# Substitutions in a minibinder against a bacterial pseudouridine synthase

The starting design was a 70-residue helical minibinder modelled against a sequence from a Gammaproteobacteria pseudouridine synthase, possibly a single domain of it.

Target: MKTVLIEQITQEINALASALSCQGLWTQATPSAQQLASREPFCIDTMTFEQWLQWVFIPQLSDLLKQPSFNGLPNHSDIHPIADYLLAAYPQDTQAITATIKKIDELLNQFTPTAETNA

Starting design: GFERLFEEFRRNYYDEEKLQRSARAFARYVRENGMTLDSLASRLLVKAKDSEELPEGVKRLLQAVRDLLQ

Co-folded model of the target and the binder:
């Protein structure tokens, strides 16, 4: 049921923000418009991966969850591999962060595309 | 599928025309599978992580895919 799934994804987004904050990876500094305009994957040339999570990933996914009929939600999400790779080198305990990202991927992947026309 | 597209990209990305061919194939793959560009980037960068030169090729590929998806 999509309402329950949406509630679960929302809960995991909040858990991701909490996990980042718990490890001191939730910043007060807003990235500049130039940083956010990066054309590189994960804004890798202008910000850290946790900044991308806080200022790009979480806000974008949160906005999609507010859309009517949840238009634009991906149904094939695979962010966990890069998160696991990049966060492995961090001195912090990032297990909760990567686990939460994996859960978000799993929940989004339960949105199976249907053959039904929209309307 | 994905693995075949990655192997063709990996072998040919030094050739700009073949890079653009791979970008078109990956753009189609993304559309057909309901993926995001970020999910594609995640998979490609992780597969390329152990090569010294391949990650830069992946970034060039992803720019080309981004342009095609606009």
């Amino acid at each position: 049921m999509k309402t329950v799934l949406i509630e679960q994804i929302t809960q995991e987004i909040n858990a991701l923000a909490s996990a980042l904050s718990c490890q001191g990876l939730w910043t007060q500094a807003t990235p500049s418009a130039q940083q956010l305009a990066s054309r590189e994957p994960f804004c890798i040339d202008t910000m850290t991966f946790e900044q991308w999570l806080q200022w790009v990933f979480i806000p974008q996914l949160s906005d999609l969850l507010k859309q009517p009929s949840f238009n634009g939600l991906p149904n094939h999400s695979d962010i966990h591999p890069i998160a696991d790779y990049l966060l492995a080198a961090y001195p912090q305990d990032t297990q909760a962060i990567t686990a939460t990202i994996k859960k978000i991927d799993e929940l989004l992947n339960q949105f199976t595309p249907t053959a039904e026309t929209n309307a | 599928g994905f693995e075949r597209l990655f192997e063709e990209f990996r072998r040919n990305y030094y050739d700009e025309e073949k890079l653009q061919r791979s970008a078109r194939a990956f753009a189609r793959y993304v559309r057909e599978n309901g993926m995001t560009l970020d999910s594609l980037a995640s998979r490609l960068l992780v597969k390329a992580k152990d090569s010294e030169e391949l990650p830069e090729g992946v970034k060039r590929l992803l720019q080309a895919v981004r342009d095609l998806l606009q």

The binder's loop at Gly34 to Thr36 lay along target Pro74 to His76. Its helix 3 crossed target Pro41, Phe42, Trp52 and the stretch from Ser77 to Tyr85, while helix 4 met target Arg39 and Pro41. All structures and all shifts in binding described here were computed, and none was checked by experiment.

## Step 1: D38N

D38N greatly reduced predicted binding. Binder Asp38, in helix 3, had rested against target Phe42 and Trp52, and the variant could not be placed reliably. Asparagine is similar in size but neutral, so the carboxylate may matter, although no salt bridge accounted for this.

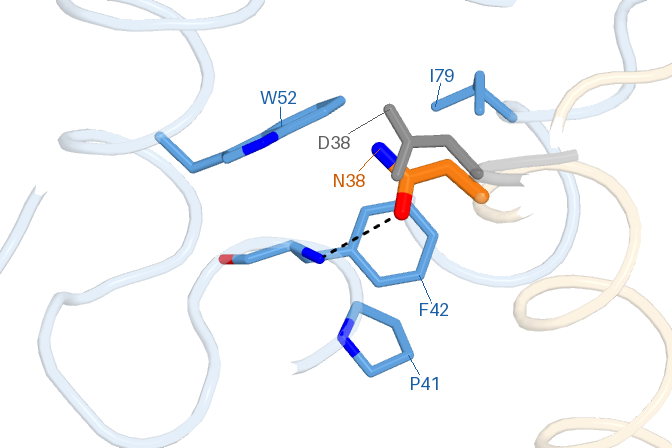
D38N near target Phe42 and Trp52, with the old side chain gray, the new one orange and target residues blue. The close-ups each come from a single predicted structure, whose polar contacts are dashed; the description keeps to bonds found in a majority of the models.

## Step 2: S42M

With S42M, predicted binding was sharply reduced. Binder Ser42, in helix 3, had hydrogen-bonded to the backbone of target Asp78 and Ile82 and touched Ile82. Methionine is longer and has no hydroxyl, and no dependable binding arrangement emerged.

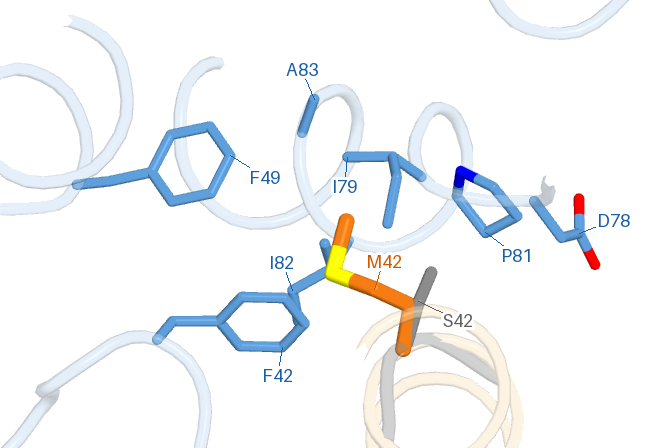
S42M laid onto the earlier pose, near target Asp78, Ile79 and Ile82.

## Step 3: S42L

S42L also reduced predicted binding by a large margin. Branched leucine, like flexible methionine, left the binder's position uncertain. Despite the hydrophobic target Ile82 nearby, this spot probably needs a small polar group that can approach the backbone.

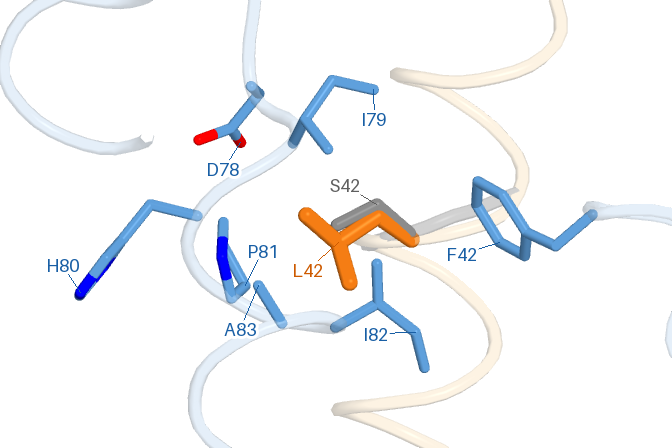
S42L laid onto the earlier pose, beside target Asp78, Pro81 and Ile82.

## Step 4: R43N and L62S

Together, R43N and L62S improved predicted binding. In helix 3, Arg43 had formed a salt bridge with target Asp78, and Asn43 made a hydrogen bond instead. In helix 4, Ser62 kept the contact Leu62 had made with target Pro41, which binder Ala41 now also touched. The gain could not be assigned to either substitution, and both entered the working design.

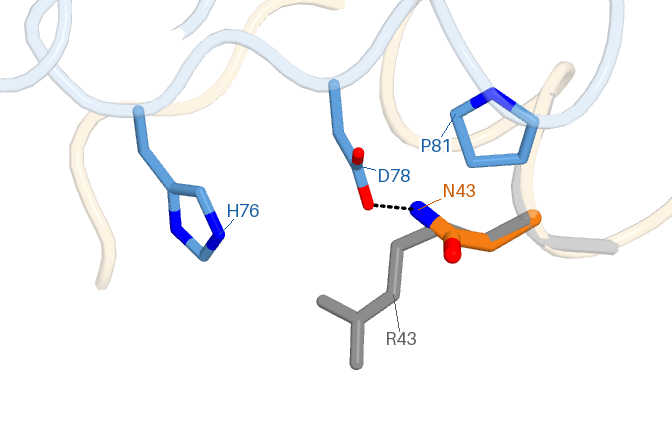
R43N with target His76, Asp78 and Pro81.

## Step 5: S62Y

Predicted binding improved again with S62Y. Where serine had reached only target Pro41, tyrosine lay against Arg39, Glu40 and Pro41, although binder Ala41 lost its Pro41 contact. A broad ring with a polar tip plausibly suits a proline next to charged residues. Tyr62 was carried forward.

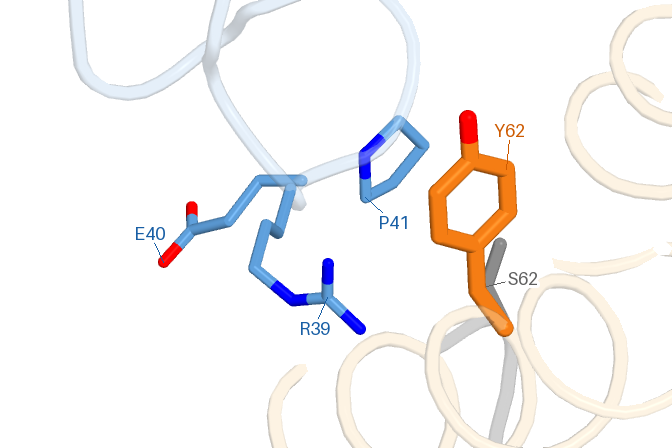
S62Y beside target Arg39, Glu40 and Pro41.

## Step 6: N43S and Y62F

The pair N43S and Y62F strongly reduced predicted binding. Ser43 still hydrogen-bonded to target Asp78. Phe62 kept target Glu40 and Pro41 but lost Arg39, and binder Ala41 regained Pro41. The missing tyrosine hydroxyl or the shorter reach at position 43 could each have contributed, though the contact changes were modest for so large a drop.

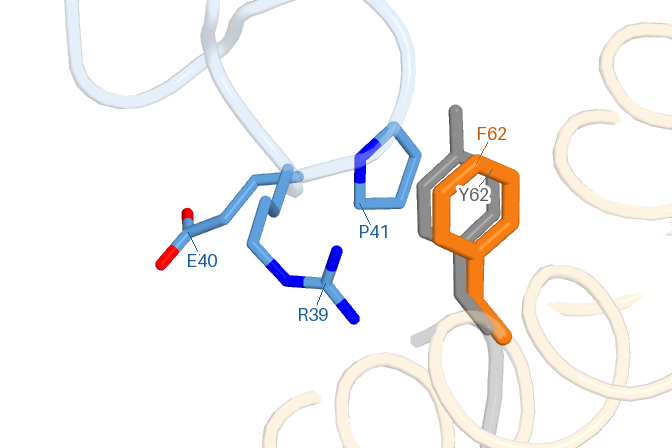
Y62F next to target Arg39, Glu40 and Pro41.

## Step 7: Y62R

Y62R left predicted binding much reduced. Arginine touched target Pro41 and hydrogen-bonded to the Arg39 backbone, but no longer covered Glu40. Binder Ala41 gained Pro41, while binder Asp38 lost target Trp52, binder Lys59 lost Pro41, and binder Arg66 moved away from Arg39. The new hydrogen bond apparently could not replace the ring's coverage.

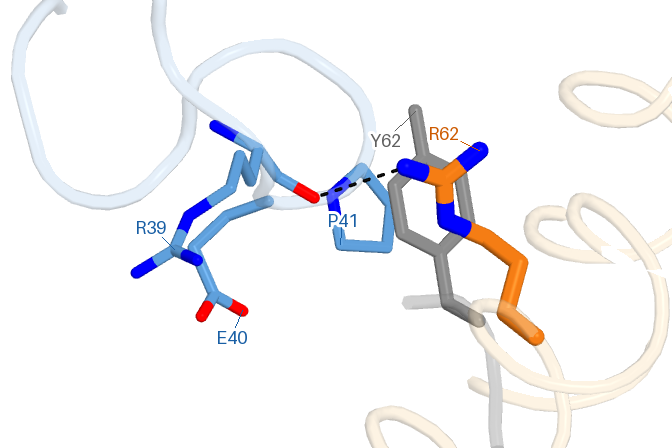
Y62R with target Arg39, Glu40 and Pro41.

## Step 8: S39I

A large reduction in predicted binding followed S39I. Binder Ser39, in helix 3, had nestled against target Ser77 and Asp78 and hydrogen-bonded to the Asp78 backbone. The variant had no trustworthy placement, perhaps because isoleucine adds bulk and cannot make that side-chain bond.

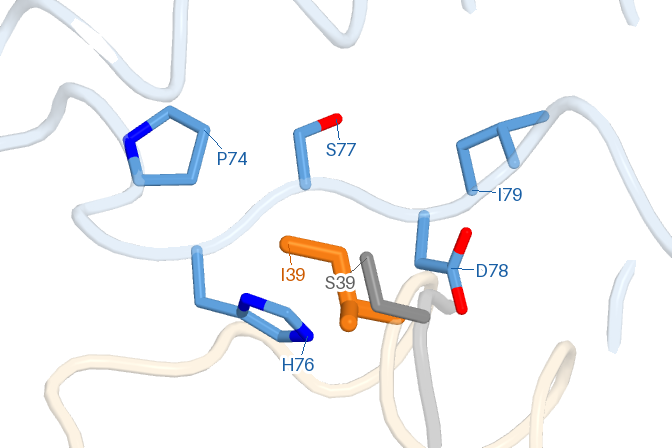
S39I near target His76, Ser77 and Asp78.

## Step 9: L45F

L45F reduced predicted binding. Binder Leu45, in helix 3, had bridged target Pro41, Phe42 and Ile82. Phenylalanine lost Phe42, and neighbouring binder Val46 lost Ile82. The rigid ring seemed to fit this hydrophobic patch less well.

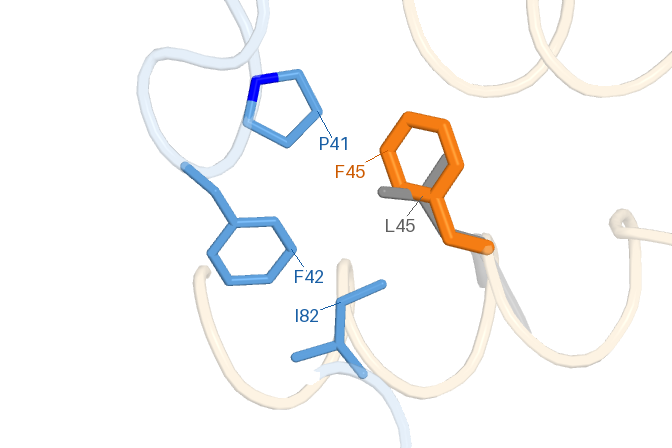
L45F among target Pro41, Phe42 and Ile82.

## Step 10: N43K

Predicted binding was reduced by N43K. Lysine replaced the hydrogen bond to target Asp78 with a salt bridge, and binder Lys59 lost contact with target Pro41. Charge pairing here thus offered no net advantage, possibly because a long, flexible side chain is costly to hold in place.

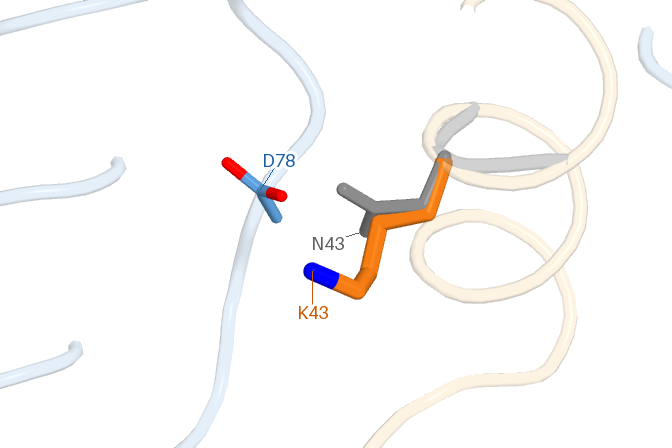
N43K and target Asp78.

## Step 11: M35S

M35S improved predicted binding. Met35, in the binder's loop, had simply leaned on target His76. Serine kept that contact and added hydrogen bonds to both the histidine's backbone and its side chain, which likely secured the loop. Ser35 joined the working design.

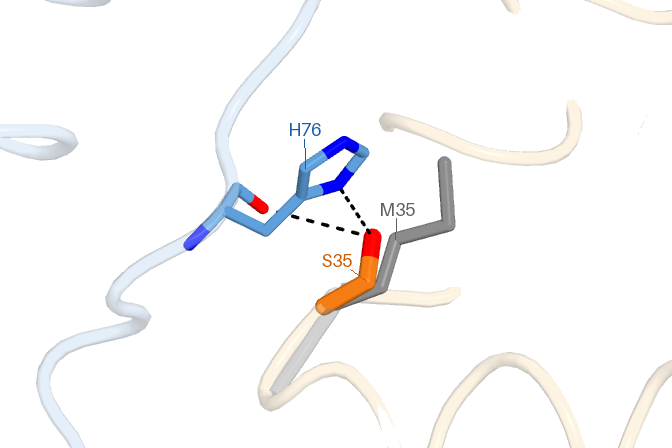
M35S beside target His76.

## Step 12: S35A and S39A

Combining S35A and S39A markedly reduced predicted binding. Ala35 still touched target His76 but without hydrogen bonds. Ala39 kept target Ser77 and lost Asp78, including the backbone bond. A new bond from binder Arg66 to the target Ser38 backbone did not compensate. Small size alone seemed insufficient, though the two hydroxyls were not tested separately here.

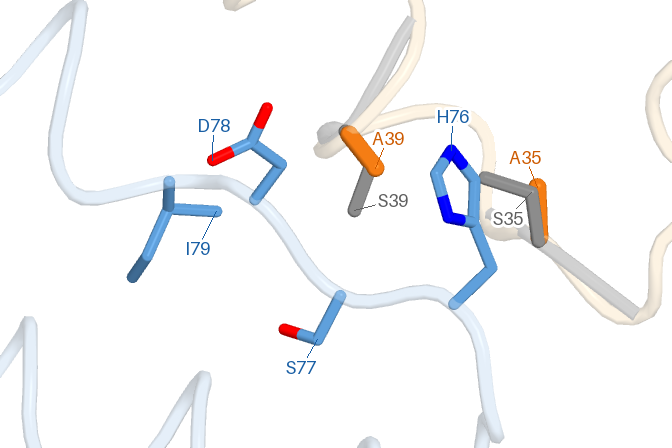
S39A and S35A along target His76, Ser77 and Asp78.

## Step 13: D38R

Under D38R, predicted binding was severely reduced. The binder no longer settled convincingly on the target. Arginine reverses the charge and adds length beside target Phe42 and Trp52. Since asparagine had also fared poorly, crowding alone was unlikely to explain the preference for aspartate.

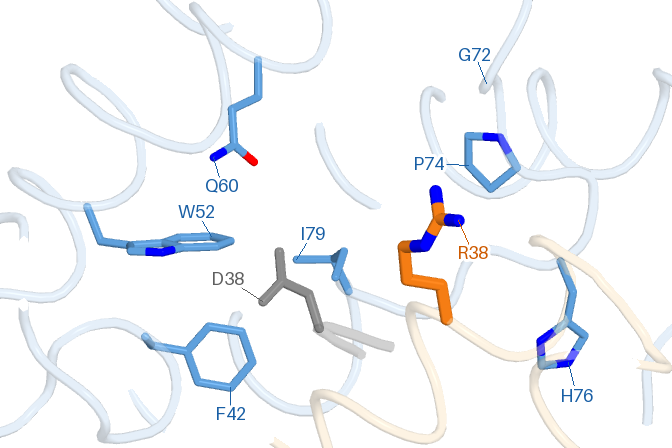
D38R laid onto the earlier pose, near target Phe42, Trp52 and Ile79.

## Step 14: Y29F and R66Y

Y29F with R66Y reduced predicted binding substantially. The binder adopted a different pose, in which Phe29 of helix 2 met target Pro41, whereas Tyr29 had only grazed target His76. Arg66 of helix 4 had sat near the like-charged target Arg39, and Tyr66 found no lasting partner. Removing that apparent repulsion brought no net benefit in this pair, and neither substitution could be blamed alone.

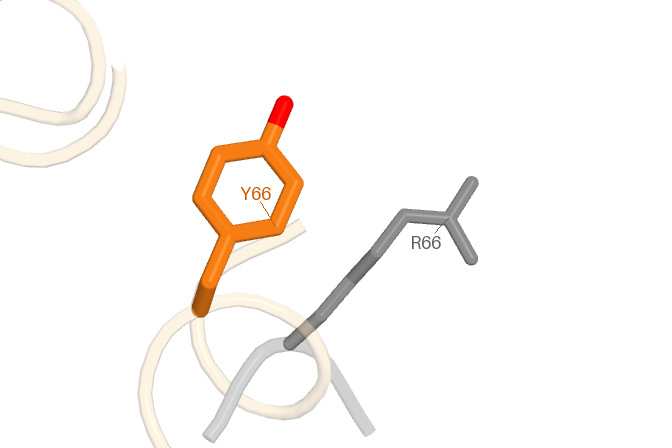
R66Y with the old binder laid onto the new pose, and no target residue close enough to be drawn.

## Step 15: G34F and K49Q

Predicted binding was heavily reduced with G34F and K49Q. Binder Gly34 had made backbone-to-backbone hydrogen bonds with target Asn75 and His76, and Lys49 of helix 3 had lain against target Tyr85. The resulting complex was too uncertain to interpret. Phenylalanine may have distorted the loop, or glutamine may have covered the tyrosine less well.

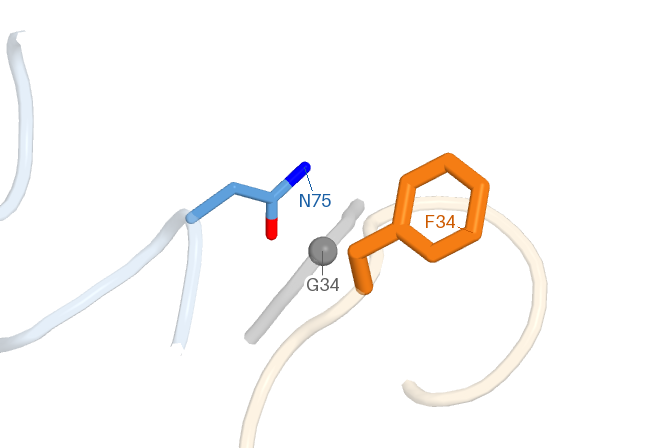
G34F next to target Asn75.

## Step 16: L45A and K59A

L45A and K59A brought a steep reduction in predicted binding. The variant lacked a reliable pose. These truncations removed both the leucine spanning target Pro41, Phe42 and Ile82 and the helix 4 lysine that formed a salt bridge with target Glu40. Either loss could have been responsible.

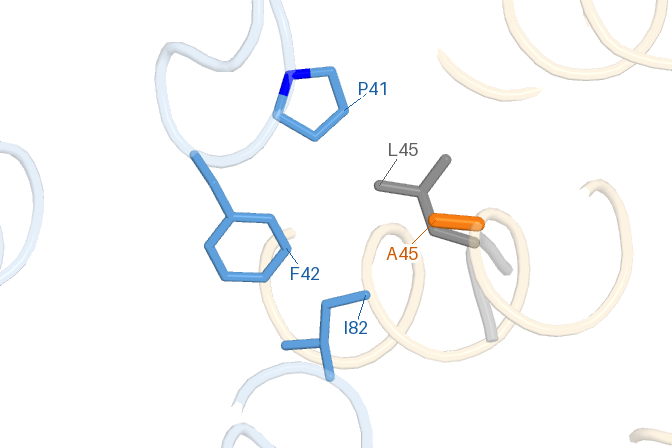
L45A with target Pro41, Phe42 and Ile82.

## Step 17: G34S and A41Y

After G34S and A41Y, predicted binding was greatly reduced. Again the binder's placement was unresolved. Even serine restricts the backbone shapes open to glycine, and tyrosine may have crowded target Phe42, which binder Ala41 of helix 3 had touched. The two effects could not be separated.

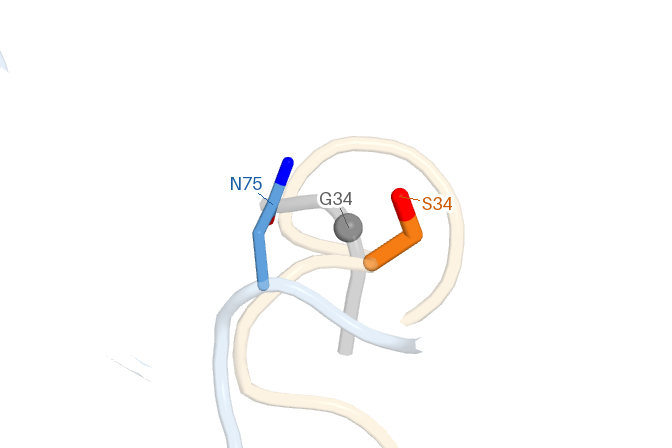
G34S laid onto the earlier pose, beside target Asn75.

## Step 18: Q63N

Q63N left predicted binding essentially unchanged. In helix 4, asparagine kept glutamine's contact with target Arg39 and added a hydrogen bond to its backbone, while binder Tyr62 lost its Arg39 contact. These changes may have offset each other. The working design kept Gln63.

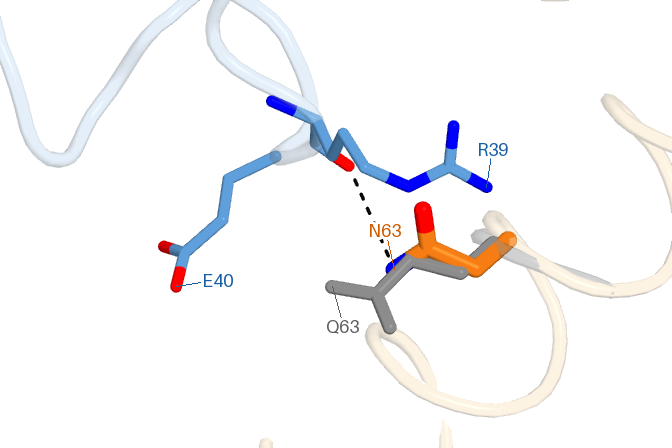
Q63N near target Arg39 and Glu40.

## The final design

The best design was the working design from step 11, carrying M35S, R43N and L62Y relative to the start. Its predicted binding was greatly improved, and its interface was modelled with confidence.

Final design: GFERLFEEFRRNYYDEEKLQRSARAFARYVRENGSTLDSLASNLLVKAKDSEELPEGVKRLYQAVRDLLQ

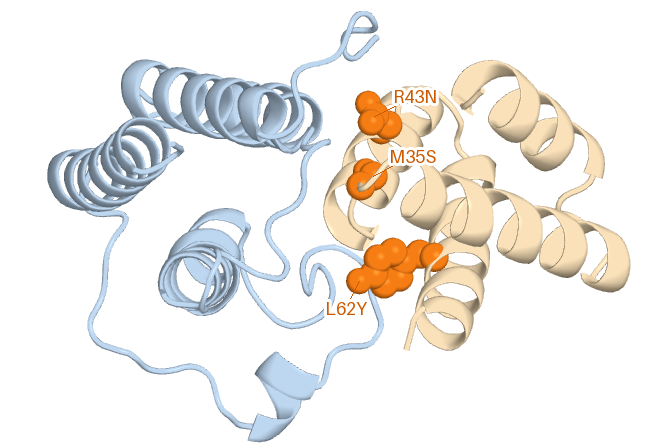
The final complex, with the target pale blue, the binder pale orange and side chains that differ from the start as orange spheres.

## What this target wants from a binder

The predictions favored small hydrogen-bonding side chains along the target's His76 to Ile82 stretch: serine at binder positions 35, 39 and 42. At binder position 43, neutral asparagine was preferred to lysine opposite target Asp78. Binder Asp38, beside target Phe42 and Trp52, tolerated neither asparagine nor arginine.

On the hydrophobic patch of target Pro41, Phe42 and Ile82, the predictions favored leucine over phenylalanine at binder position 45. Across target Arg39 to Pro41, tyrosine at position 62 did better than serine or arginine, while position 63 accepted either amide. Binder Gly34, Ala41, Lys49 and Lys59 appeared worth keeping, although they were changed only in pairs.

The predictions argued against bulky hydrophobic residues at positions 39 and 42, and against removing the hydroxyls at 35 and 39 together. They also showed that an added salt bridge or hydrogen bond was no guarantee of improvement when neighbouring contacts were lost.